Mutating a nanobody against a DUF2922 protein from Acetobacterium

The target, a DUF2922 domain-containing protein (possibly just one domain of it): MAEFKLAMVFKNAVDKNVSMTIPDVKPTVTQAEAVALMDTILTTGIFTPNNIAMVSKVDCKMVETTTSDFYNVP

The starting binder, a 115-residue nanobody: EVQLVESGGGLVQAGESLRLSCAASGSINSVQLEGWYRQPPGKQREGVAAIFLDGLTLYAESVKGRFAISKANAKNTVYLQMNSLRPEDTAVYYCKVLVGNRLYWGQGTQVTVSS

Here is the predicted structure of the unmutated complex.
């Protein structure tokens, strides 16, 4: 079974990259929706990791993880 | 115009739970973000949790696994379920919404966690 997460990278006010991740997203999340979500985070300013404002977008990836079960106790 | 009223704060012991509510009055037809931030005593405010128009949620690392944001669209209300509370969670909690191009926030509700 495949799992999906949205991995975002922003640049903060001191020119350092800041990563934020949304787990358990649907694979139907579009590029436009993901970019709009990043813009909303920047516009609202609600998250300021390390108390430094994020100022721009750097990267956004949909990450798929597939796990194979080789053994599970019944 | 939108007005937000937070409620549900109080004094609790470490390890206990609280559920905060943010009731919106006015028209919220196209809410792009609903979220919570907090201001601990003597510190800068910090984001806690957000829920987006498409239902995706995002949490600060310090609260992941303990807090859960949800909303009841029929009641025009956003909730923050806070479990396994710690003294470090002591703060005034504010809800924030983005509707159209305008930001709104309430007056806040005090949460105090004693050890």
């Amino acid at each position: 079974m495949a799992e999906f997460k949205l991995a975002m990278v922003f640049k903060n006010a001191v020119d350092k990259n800041v990563s934020m991740t949304i787990p358990d997203v649907k694979p139907t999340v579009t590029q436009a929706e993901a970019v709009a979500l990043m813009d909303t985070i920047l516009t609202t300013g609600i998250f300021t990791p390390n108390n430094i404002a994020m100022v721009s977008k750097v990267d956004c990836k949909m990450v798929e993880t597939t796990t194979s079960d080789f053994y599970n106790v019944p | 115009e939108v007005q937000l009223v937070e409620s549900g704060g109080g004094l609790v012991q470490a390890g206990e739970s609280l559920r905060l509510s943010c009731a919106a009055s006015g028209s919220i037809n196209s809410v792009q973000l609903e979220g919570w931030y907090r201001q601990p005593p003597g510190k800068q405010r910090e984001g806690v949790a957000a829920i987006f128009l498409d239902g995706l949620t995002l949490y600060a690392e310090s609260v992941k696994g303990r807090f859960a944001i949800s909303k009841a669209n029929a009641k025009n209300t956003v909730y923050l379920q806070m479990n396994s509370l710690r003294p470090e969670d002591t703060a005034v909690y504010y809800c924030k919404v983005l509707v159209g191009n305008r930001l709104y926030w309430g007056q806040g509700t005090q949460v105090t966690v004693s050890s």

The site on the target comprised helical residues Glu33, Leu37, Thr40, Ile41, Thr43 and Thr44, strand residues Leu6, Met8, Met20 and Ile22, and loop residues Val25, Val29, Gly45, Ile46 and Phe47. Numbering runs sequentially along each chain, with no antibody scheme. All structures and binding effects here came from computation, not measurement. Every mutation was in the binder, and each mutant was built on and compared with the incumbent, the best design up to then.

The first mutant changed glycine 35 to arginine, at a CDR1 position that grazed the target's Ile46. In the model, this left the binder far worse at binding, with no reliable pose. Glycine has no side chain, and there was probably no room for a long, charged one beside that isoleucine.

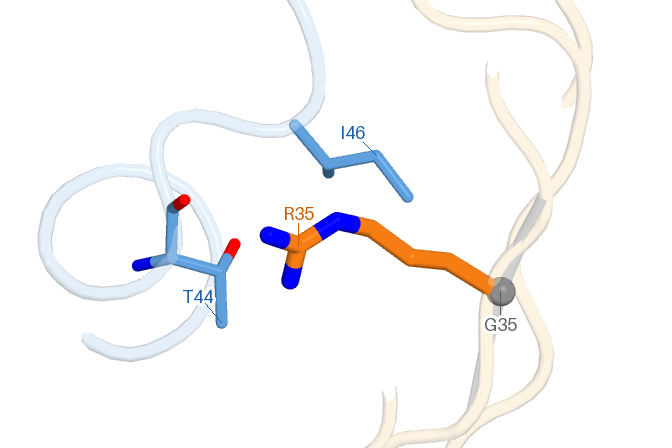
Glycine 35 to arginine, laid onto the earlier pose near target Thr44 and Ile46, with the old side chain gray, the new one orange and target residues blue. Here and below, any dashes link polar atoms that lie close in one sampled model; the text follows the consensus of the predictions, so the two can differ.

Next came leucine 33 to aspartate in CDR1, with alanine 50 to valine, leucine 58 to phenylalanine and tyrosine 59 to methionine in CDR2. Leu33 had rested on the target's Thr40, Thr44 and Ile46, and Leu58 on its Met8, Met20, Ile22, Ile41 and Phe47. Ala50 also lay against that phenylalanine, which Tyr59 only brushed. The prediction was much weaker binding, and no dependable complex emerged. Burying a charge or crowding the hydrophobic contacts could each have been responsible.

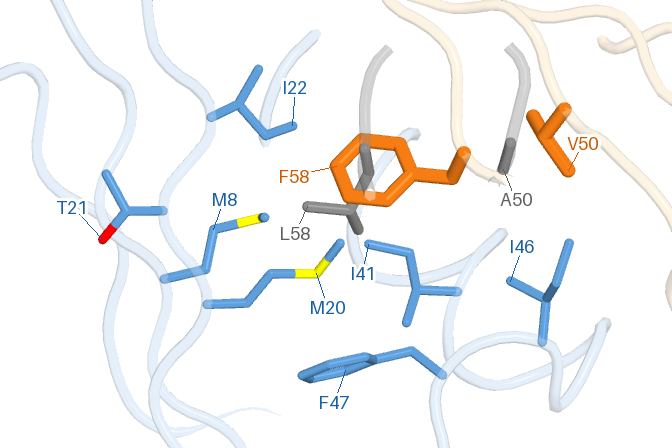
Leucine 58 to phenylalanine and alanine 50 to valine, with target Met8, Met20, Ile22, Ile41 and Phe47.

In CDR3, leucine 103 to glutamine replaced a side chain that lay against the target's Thr44. This was a predicted gain for binding, and the mutant became the incumbent. Gln103 made no steady contact. The binder's Tyr37 settled onto target Ile46 and its Asp54 onto target Glu33, while Lys96 lost a hydrogen bond to the backbone of target Thr44 and Leu98 eased off that residue. These mixed changes did not clearly explain the gain.

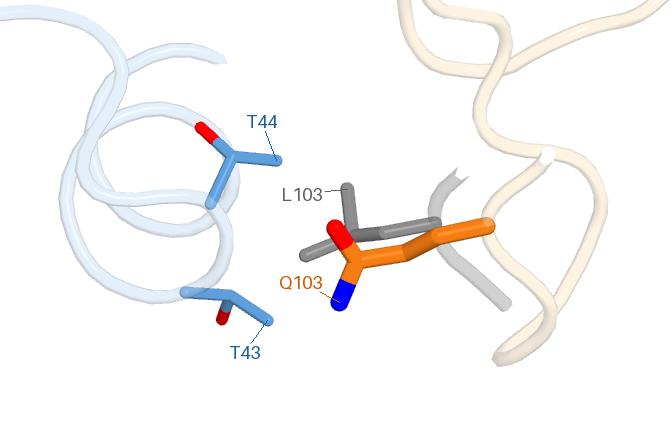
Leucine 103 to glutamine, beside target Thr43 and Thr44.

Phenylalanine 52 to tyrosine was paired with aspartate 54 to valine, both in CDR2. Phe52 had covered the target's helical Leu37, Thr40 and Ile41, and Asp54 had sat against the like-charged target Glu33. The variant looked like a far worse binder than the incumbent in the prediction, which found no convincing pose. Tyrosine's hydroxyl may have been unwelcome on that greasy surface, though valine could also have been at fault.

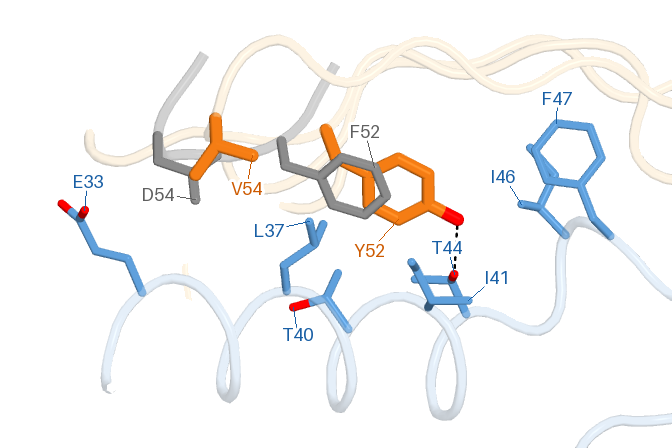
Phenylalanine 52 to tyrosine and aspartate 54 to valine, with target Glu33, Leu37, Thr40 and Ile41.

Leucine 33 to methionine altered the CDR1 residue that now leaned on the target's Thr40 and Ile46. The interface was expected to become stronger, so this mutant took over as incumbent. Met33 kept those contacts and reached target Thr44 too, while the binder's Asp54 drew away from target Glu33. A longer, flexible hydrophobic chain probably followed the surface between helix and loop more closely.

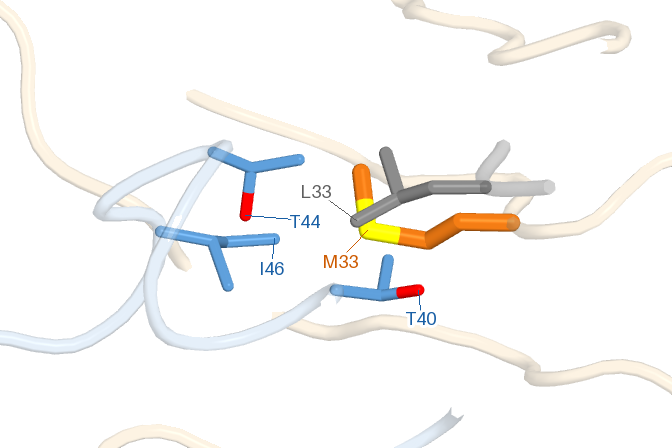
Leucine 33 to methionine, against target Thr40, Thr44 and Ile46.

Leucine 58 to valine shortened a side chain nestled among the target's Met20, Ile22, Ile41 and Phe47. With valine in place, the modelled binder badly underperformed the incumbent and had no trustworthy pose. Valine is hydrophobic, but it branches next to the backbone and probably could not reach far enough into this cluster.

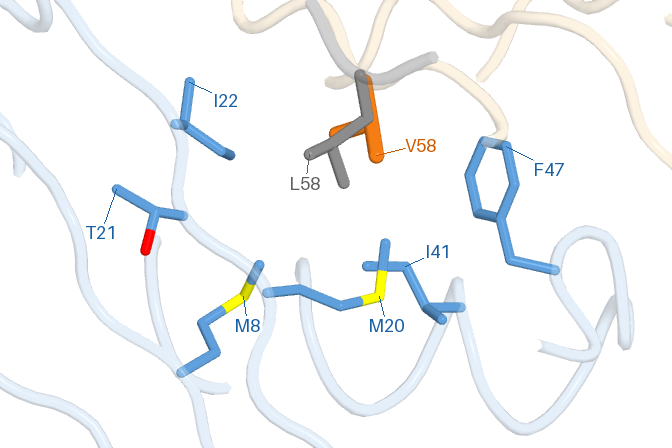
Leucine 58 to valine, among target Met20, Ile22, Ile41 and Phe47.

The following mutant combined threonine 57 to valine with leucine 58 to threonine. In CDR2, Thr57 had only skimmed the target's Ile22, while Leu58 occupied the cluster just described. In the model, the pair left the binder far worse at binding, and its placement became uncertain. Threonine is as short as valine and more polar, so position 58 was the likelier cause, although it was not isolated.

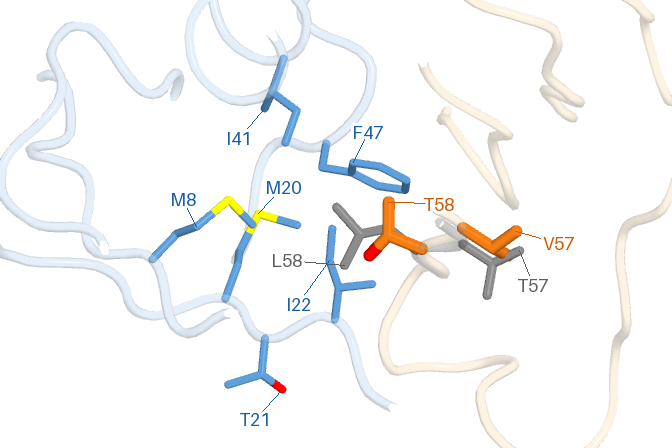
Leucine 58 to threonine and threonine 57 to valine, near target Met20, Thr21, Ile22, Ile41 and Phe47.

Leucine 58 to phenylalanine was then tried alone, at the same contact with target Met20, Ile22, Ile41 and Phe47. It was predicted to make binding much worse, again without a credible pose. Extra hydrophobic bulk was apparently not enough: the space seemed to need reach, but to have no room for a broad, rigid ring.

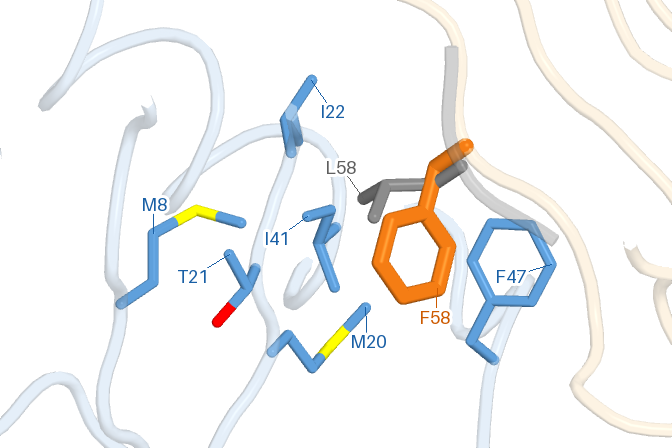
Leucine 58 to phenylalanine, among target Met8, Met20, Ile22, Ile41 and Phe47.

Leucine 98 to histidine changed a CDR3 residue in light contact with the target's Thr40 and Thr44. This was a computed loss for binding. His98 did sit against target Thr44, so closer contact alone did not help. Its polar ring may have given up water without finding a hydrogen-bond partner.

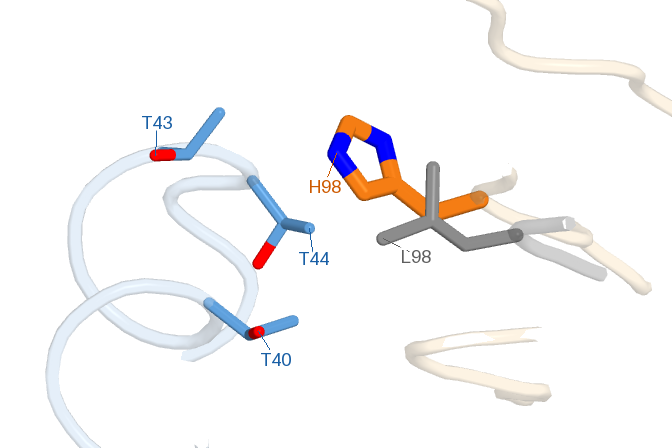
Leucine 98 to histidine, beside target Thr40, Thr43 and Thr44.

Phenylalanine 52 to glutamine removed the ring lying on the target's Leu37, Thr40 and Ile41. The modelled variant looked like a much poorer binder than the incumbent and could not be placed with confidence. A polar amide was presumably a bad cover for leucine and isoleucine.

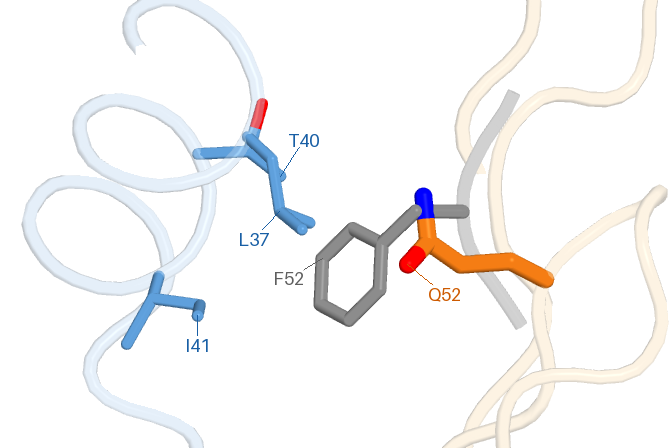
Phenylalanine 52 to glutamine, facing target Leu37, Thr40 and Ile41.

Phenylalanine 52 to serine put a small side chain at that same contact with the target helix. The interface was expected to become far weaker, and no reliable arrangement appeared. Serine likely left a gap over the target's Leu37 and Ile41.

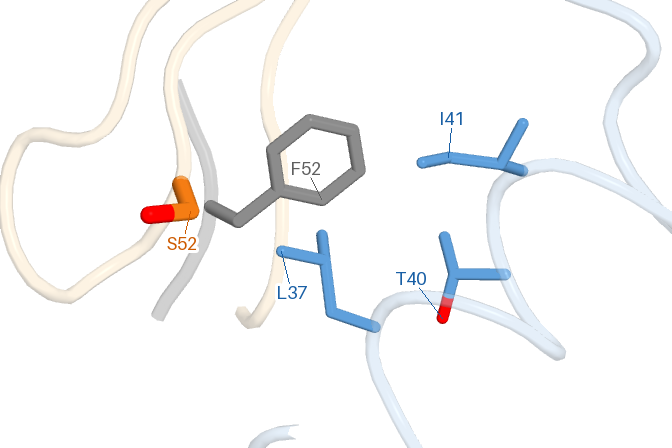
Phenylalanine 52 to serine, facing target Leu37, Thr40 and Ile41.

Phenylalanine 52 to leucine offered the target's Leu37, Thr40 and Ile41 an aliphatic group in place of the ring. This binder was predicted to underperform the incumbent, though less severely than the polar versions. The pose shifted, with Leu52 on target Ile22 and Ile41. The binder's Gln32, Tyr37 and Leu53 picked up target Glu33, Thr44 and Leu6 respectively, but Met33 left target Thr44 and Ile46, and framework Gly47 lost its backbone hydrogen bond to that isoleucine. Hydrophobicity seemed to preserve a complex, while the ring's shape seemed to hold it in register.

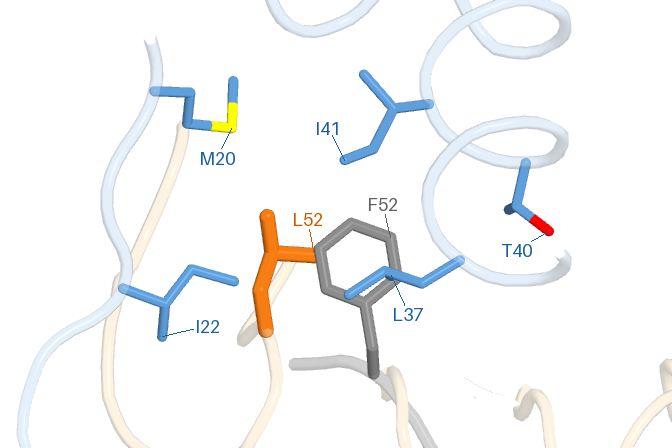
Phenylalanine 52 to leucine, with target Ile22, Leu37, Thr40 and Ile41.

One CDR2 mutant carried alanine 50 to glycine, aspartate 54 to glutamate, leucine 58 to phenylalanine and tyrosine 59 to tryptophan. Ala50 had rested on the target's Phe47 and Tyr59 had grazed it, Leu58 had filled its hydrophobic cluster, and Asp54 had no lasting contact. In the model, the set left the binder far worse at binding, with no dependable pose. Phe58 had done as much alone, so little could be learned about the others.

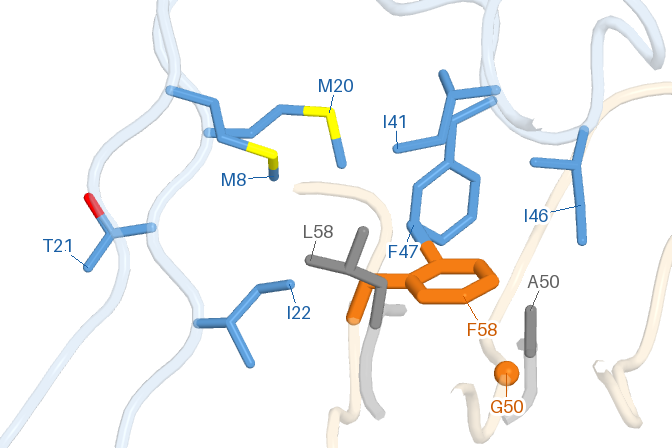
Leucine 58 to phenylalanine and alanine 50 to glycine, with target Met20, Ile22, Ile41, Ile46 and Phe47.

Glutamine 32 to arginine in CDR1 came with leucine 98 to phenylalanine. Gln32 had no steady partner, and Leu98 only brushed the target's Thr40 and Thr44. Predicted binding was about the same, and the incumbent stayed. Phe98 spread over target Thr40, Thr43 and Thr44, Arg32 skimmed target Thr40, and the binder's Gln103 met target Thr44. Why the added contact brought no benefit was unclear.

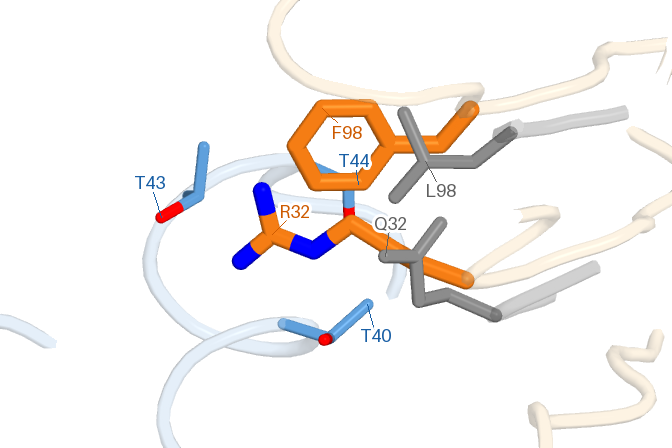
Leucine 98 to phenylalanine and glutamine 32 to arginine, near target Thr40, Thr43 and Thr44.

Alanine 50 to glutamate replaced the methyl group resting on the target's Phe47. This was a large predicted loss for binding, with no convincing pose. A bigger, charged group probably could neither fit nor stay hydrated against that ring.

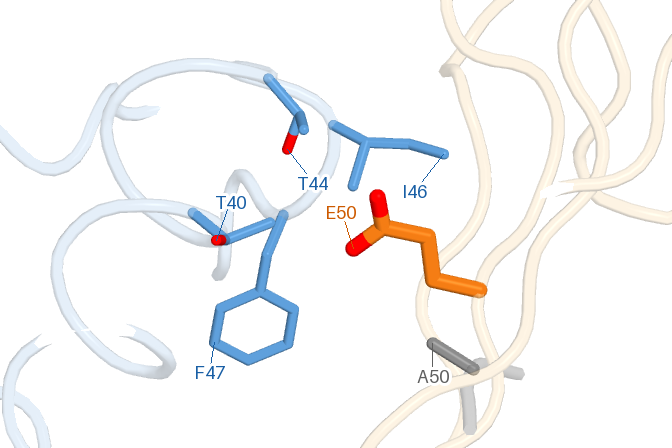
Alanine 50 to glutamate, near target Ile46 and Phe47.

Another mutant joined glutamine 32 to arginine with three CDR2 mutations: leucine 53 to arginine, leucine 56 to phenylalanine and leucine 58 to methionine. Gln32 and Leu53 had no steady contacts, Leu56 lay on the target's Ile22, Val25 and Leu37, and Leu58 on its Met20, Ile22, Ile41 and Phe47. In the prediction this looked like a better binder, and it became the incumbent. Phe56 kept leucine's partners and added target Leu6, Val29 and Glu33, while Met58 added target Met8. Arg32 grazed target Asp39, Thr40 and Thr43, and Arg53 stayed free. Elsewhere, the binder's Leu98 closed onto target Thr43 and Thr44, Asp54 returned to target Glu33, and Ala50 loosened from target Phe47. Fuller hydrophobic filling at 56 and 58 was a plausible reason, but no mutation could be credited alone.

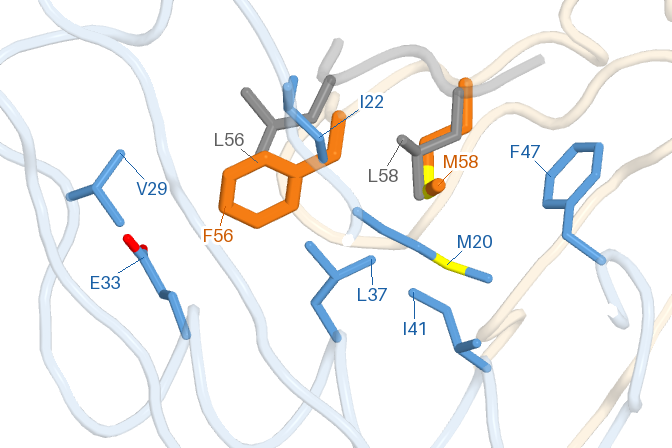
Leucine 58 to methionine and leucine 56 to phenylalanine, with target Met20, Ile22, Val29, Leu37, Ile41 and Phe47.

Aspartate 54 to glycine was then combined with leucine 98 to phenylalanine. Asp54 had pressed against the target's Glu33, and Leu98 against its Thr43 and Thr44. The interface was expected to become stronger, and both mutations were carried forward. Gly54 made no steady contact, Phe98 covered target Thr40, Thr43 and Thr44, and the binder's Gln103 touched down on target Thr44. Relief of charge repulsion may have mattered, since Phe98 had earlier been part of a neutral mutant, but the background differed and the two were not separated.

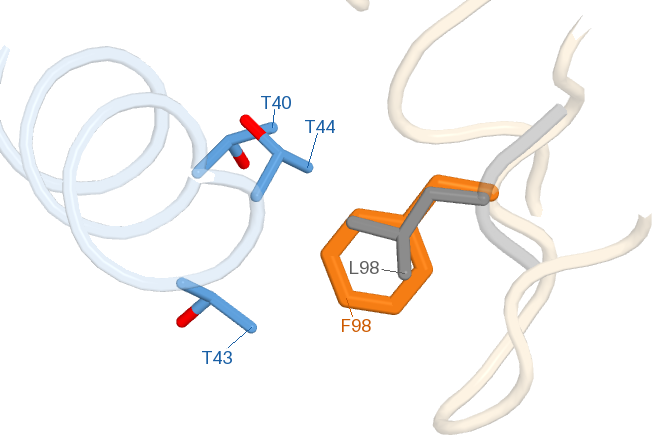
Leucine 98 to phenylalanine, over target Thr40, Thr43 and Thr44.

The next set was alanine 50 to valine, phenylalanine 52 to tryptophan, phenylalanine 56 to leucine and tyrosine 59 to phenylalanine. Ala50 and Tyr59 lightly touched the target's Phe47, Phe52 covered its Leu37, Thr40 and Ile41, and Phe56 its Leu6, Ile22, Val25, Val29 and Leu37. The modelled binder fell far short of the incumbent and had no trustworthy pose. Leucine had been tolerated at 56 before, so crowding by Trp52 or Val50 was a reasonable guess.

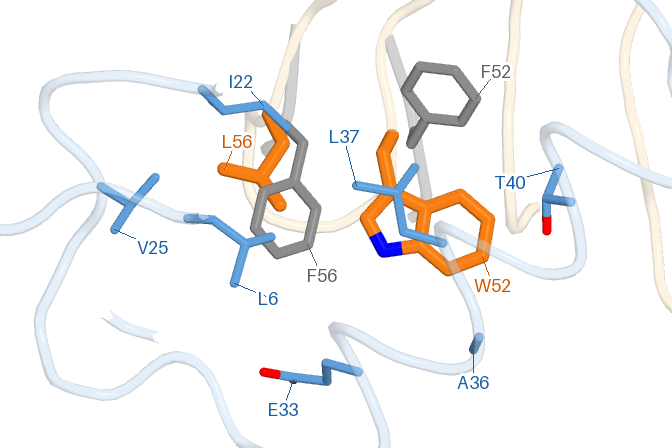
Phenylalanine 56 to leucine and phenylalanine 52 to tryptophan, with target Leu6, Ile22, Val25, Leu37 and Thr40.

Arginine 32 to tyrosine went in with alanine 50 to methionine, phenylalanine 56 to tyrosine and tyrosine 59 to tryptophan. Arg32 had brushed the target's Thr40, Ala50 its Ile46 and Phe47, and Tyr59 its Phe47, while Phe56 sat in the patch around target Val25. In the model, these left the binder far worse at binding, with its position unresolved. Excess bulk at 50 or a buried hydroxyl at 56 might have explained it, but neither was tested alone.

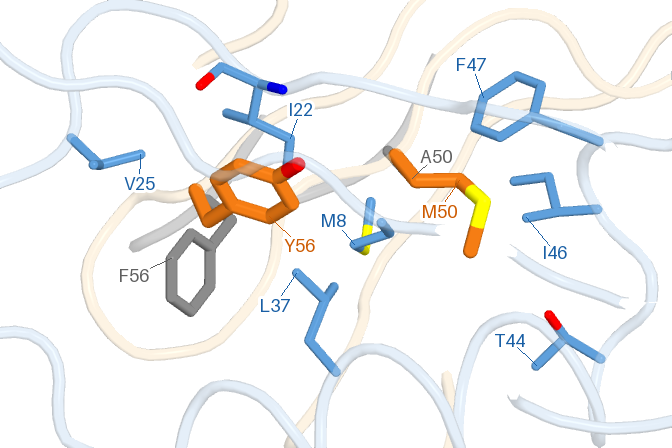
Phenylalanine 56 to tyrosine and alanine 50 to methionine, laid onto the earlier pose near target Ile22, Val25, Leu37, Ile46 and Phe47.

The best design overall was the mutant that brought in Gly54 and Phe98, having inherited Arg32, Met33, Arg53, Phe56, Met58 and Gln103. It had a confidently modelled interface and was predicted to bind far better than the start.

Its sequence: EVQLVESGGGLVQAGESLRLSCAASGSINSVRMEGWYRQPPGKQREGVAAIFRGGFTMYAESVKGRFAISKANAKNTVYLQMNSLRPEDTAVYYCKVFVGNRQYWGQGTQVTVSS

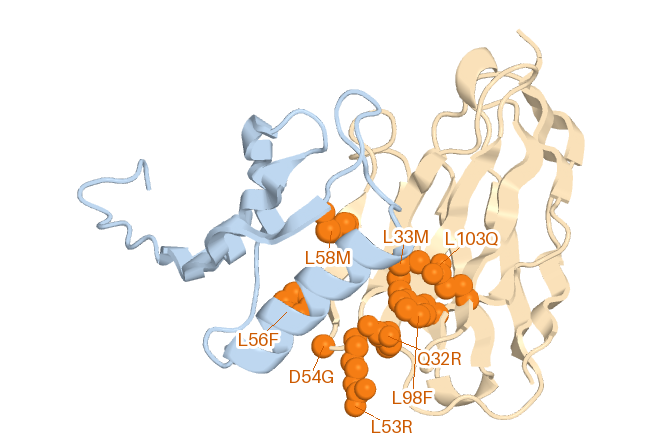
The whole final complex, target pale blue and binder pale orange, with side chains that differ from the start as orange spheres.

For this target, the predictions favored close-fitting hydrophobic side chains, chiefly from CDR2. Binder position 52 did best as phenylalanine over target Leu37, Thr40 and Ile41. Position 58 suited leucine or methionine, long and flexible enough for the cluster around target Met20, Ile22, Ile41 and Phe47. Phenylalanine at 56 filled the patch near target Leu6, Val25 and Val29, although it arrived with other mutations. Methionine at 33 bridged target Thr40, Thr44 and Ile46, with the binder's Tyr37 and the Gly47 backbone hydrogen bond also holding that isoleucine. In CDR3, the favored design laid Phe98 across the target's helical threonines, and glutamine beat leucine at 103.

The predictions argued against large charged residues at binder positions 35 and 50, polar or smaller residues at 52, short or aromatic ones at 58, and histidine at 98. More tentatively, they favored keeping position 50 small and keeping negative charge at 54 away from the target's Glu33.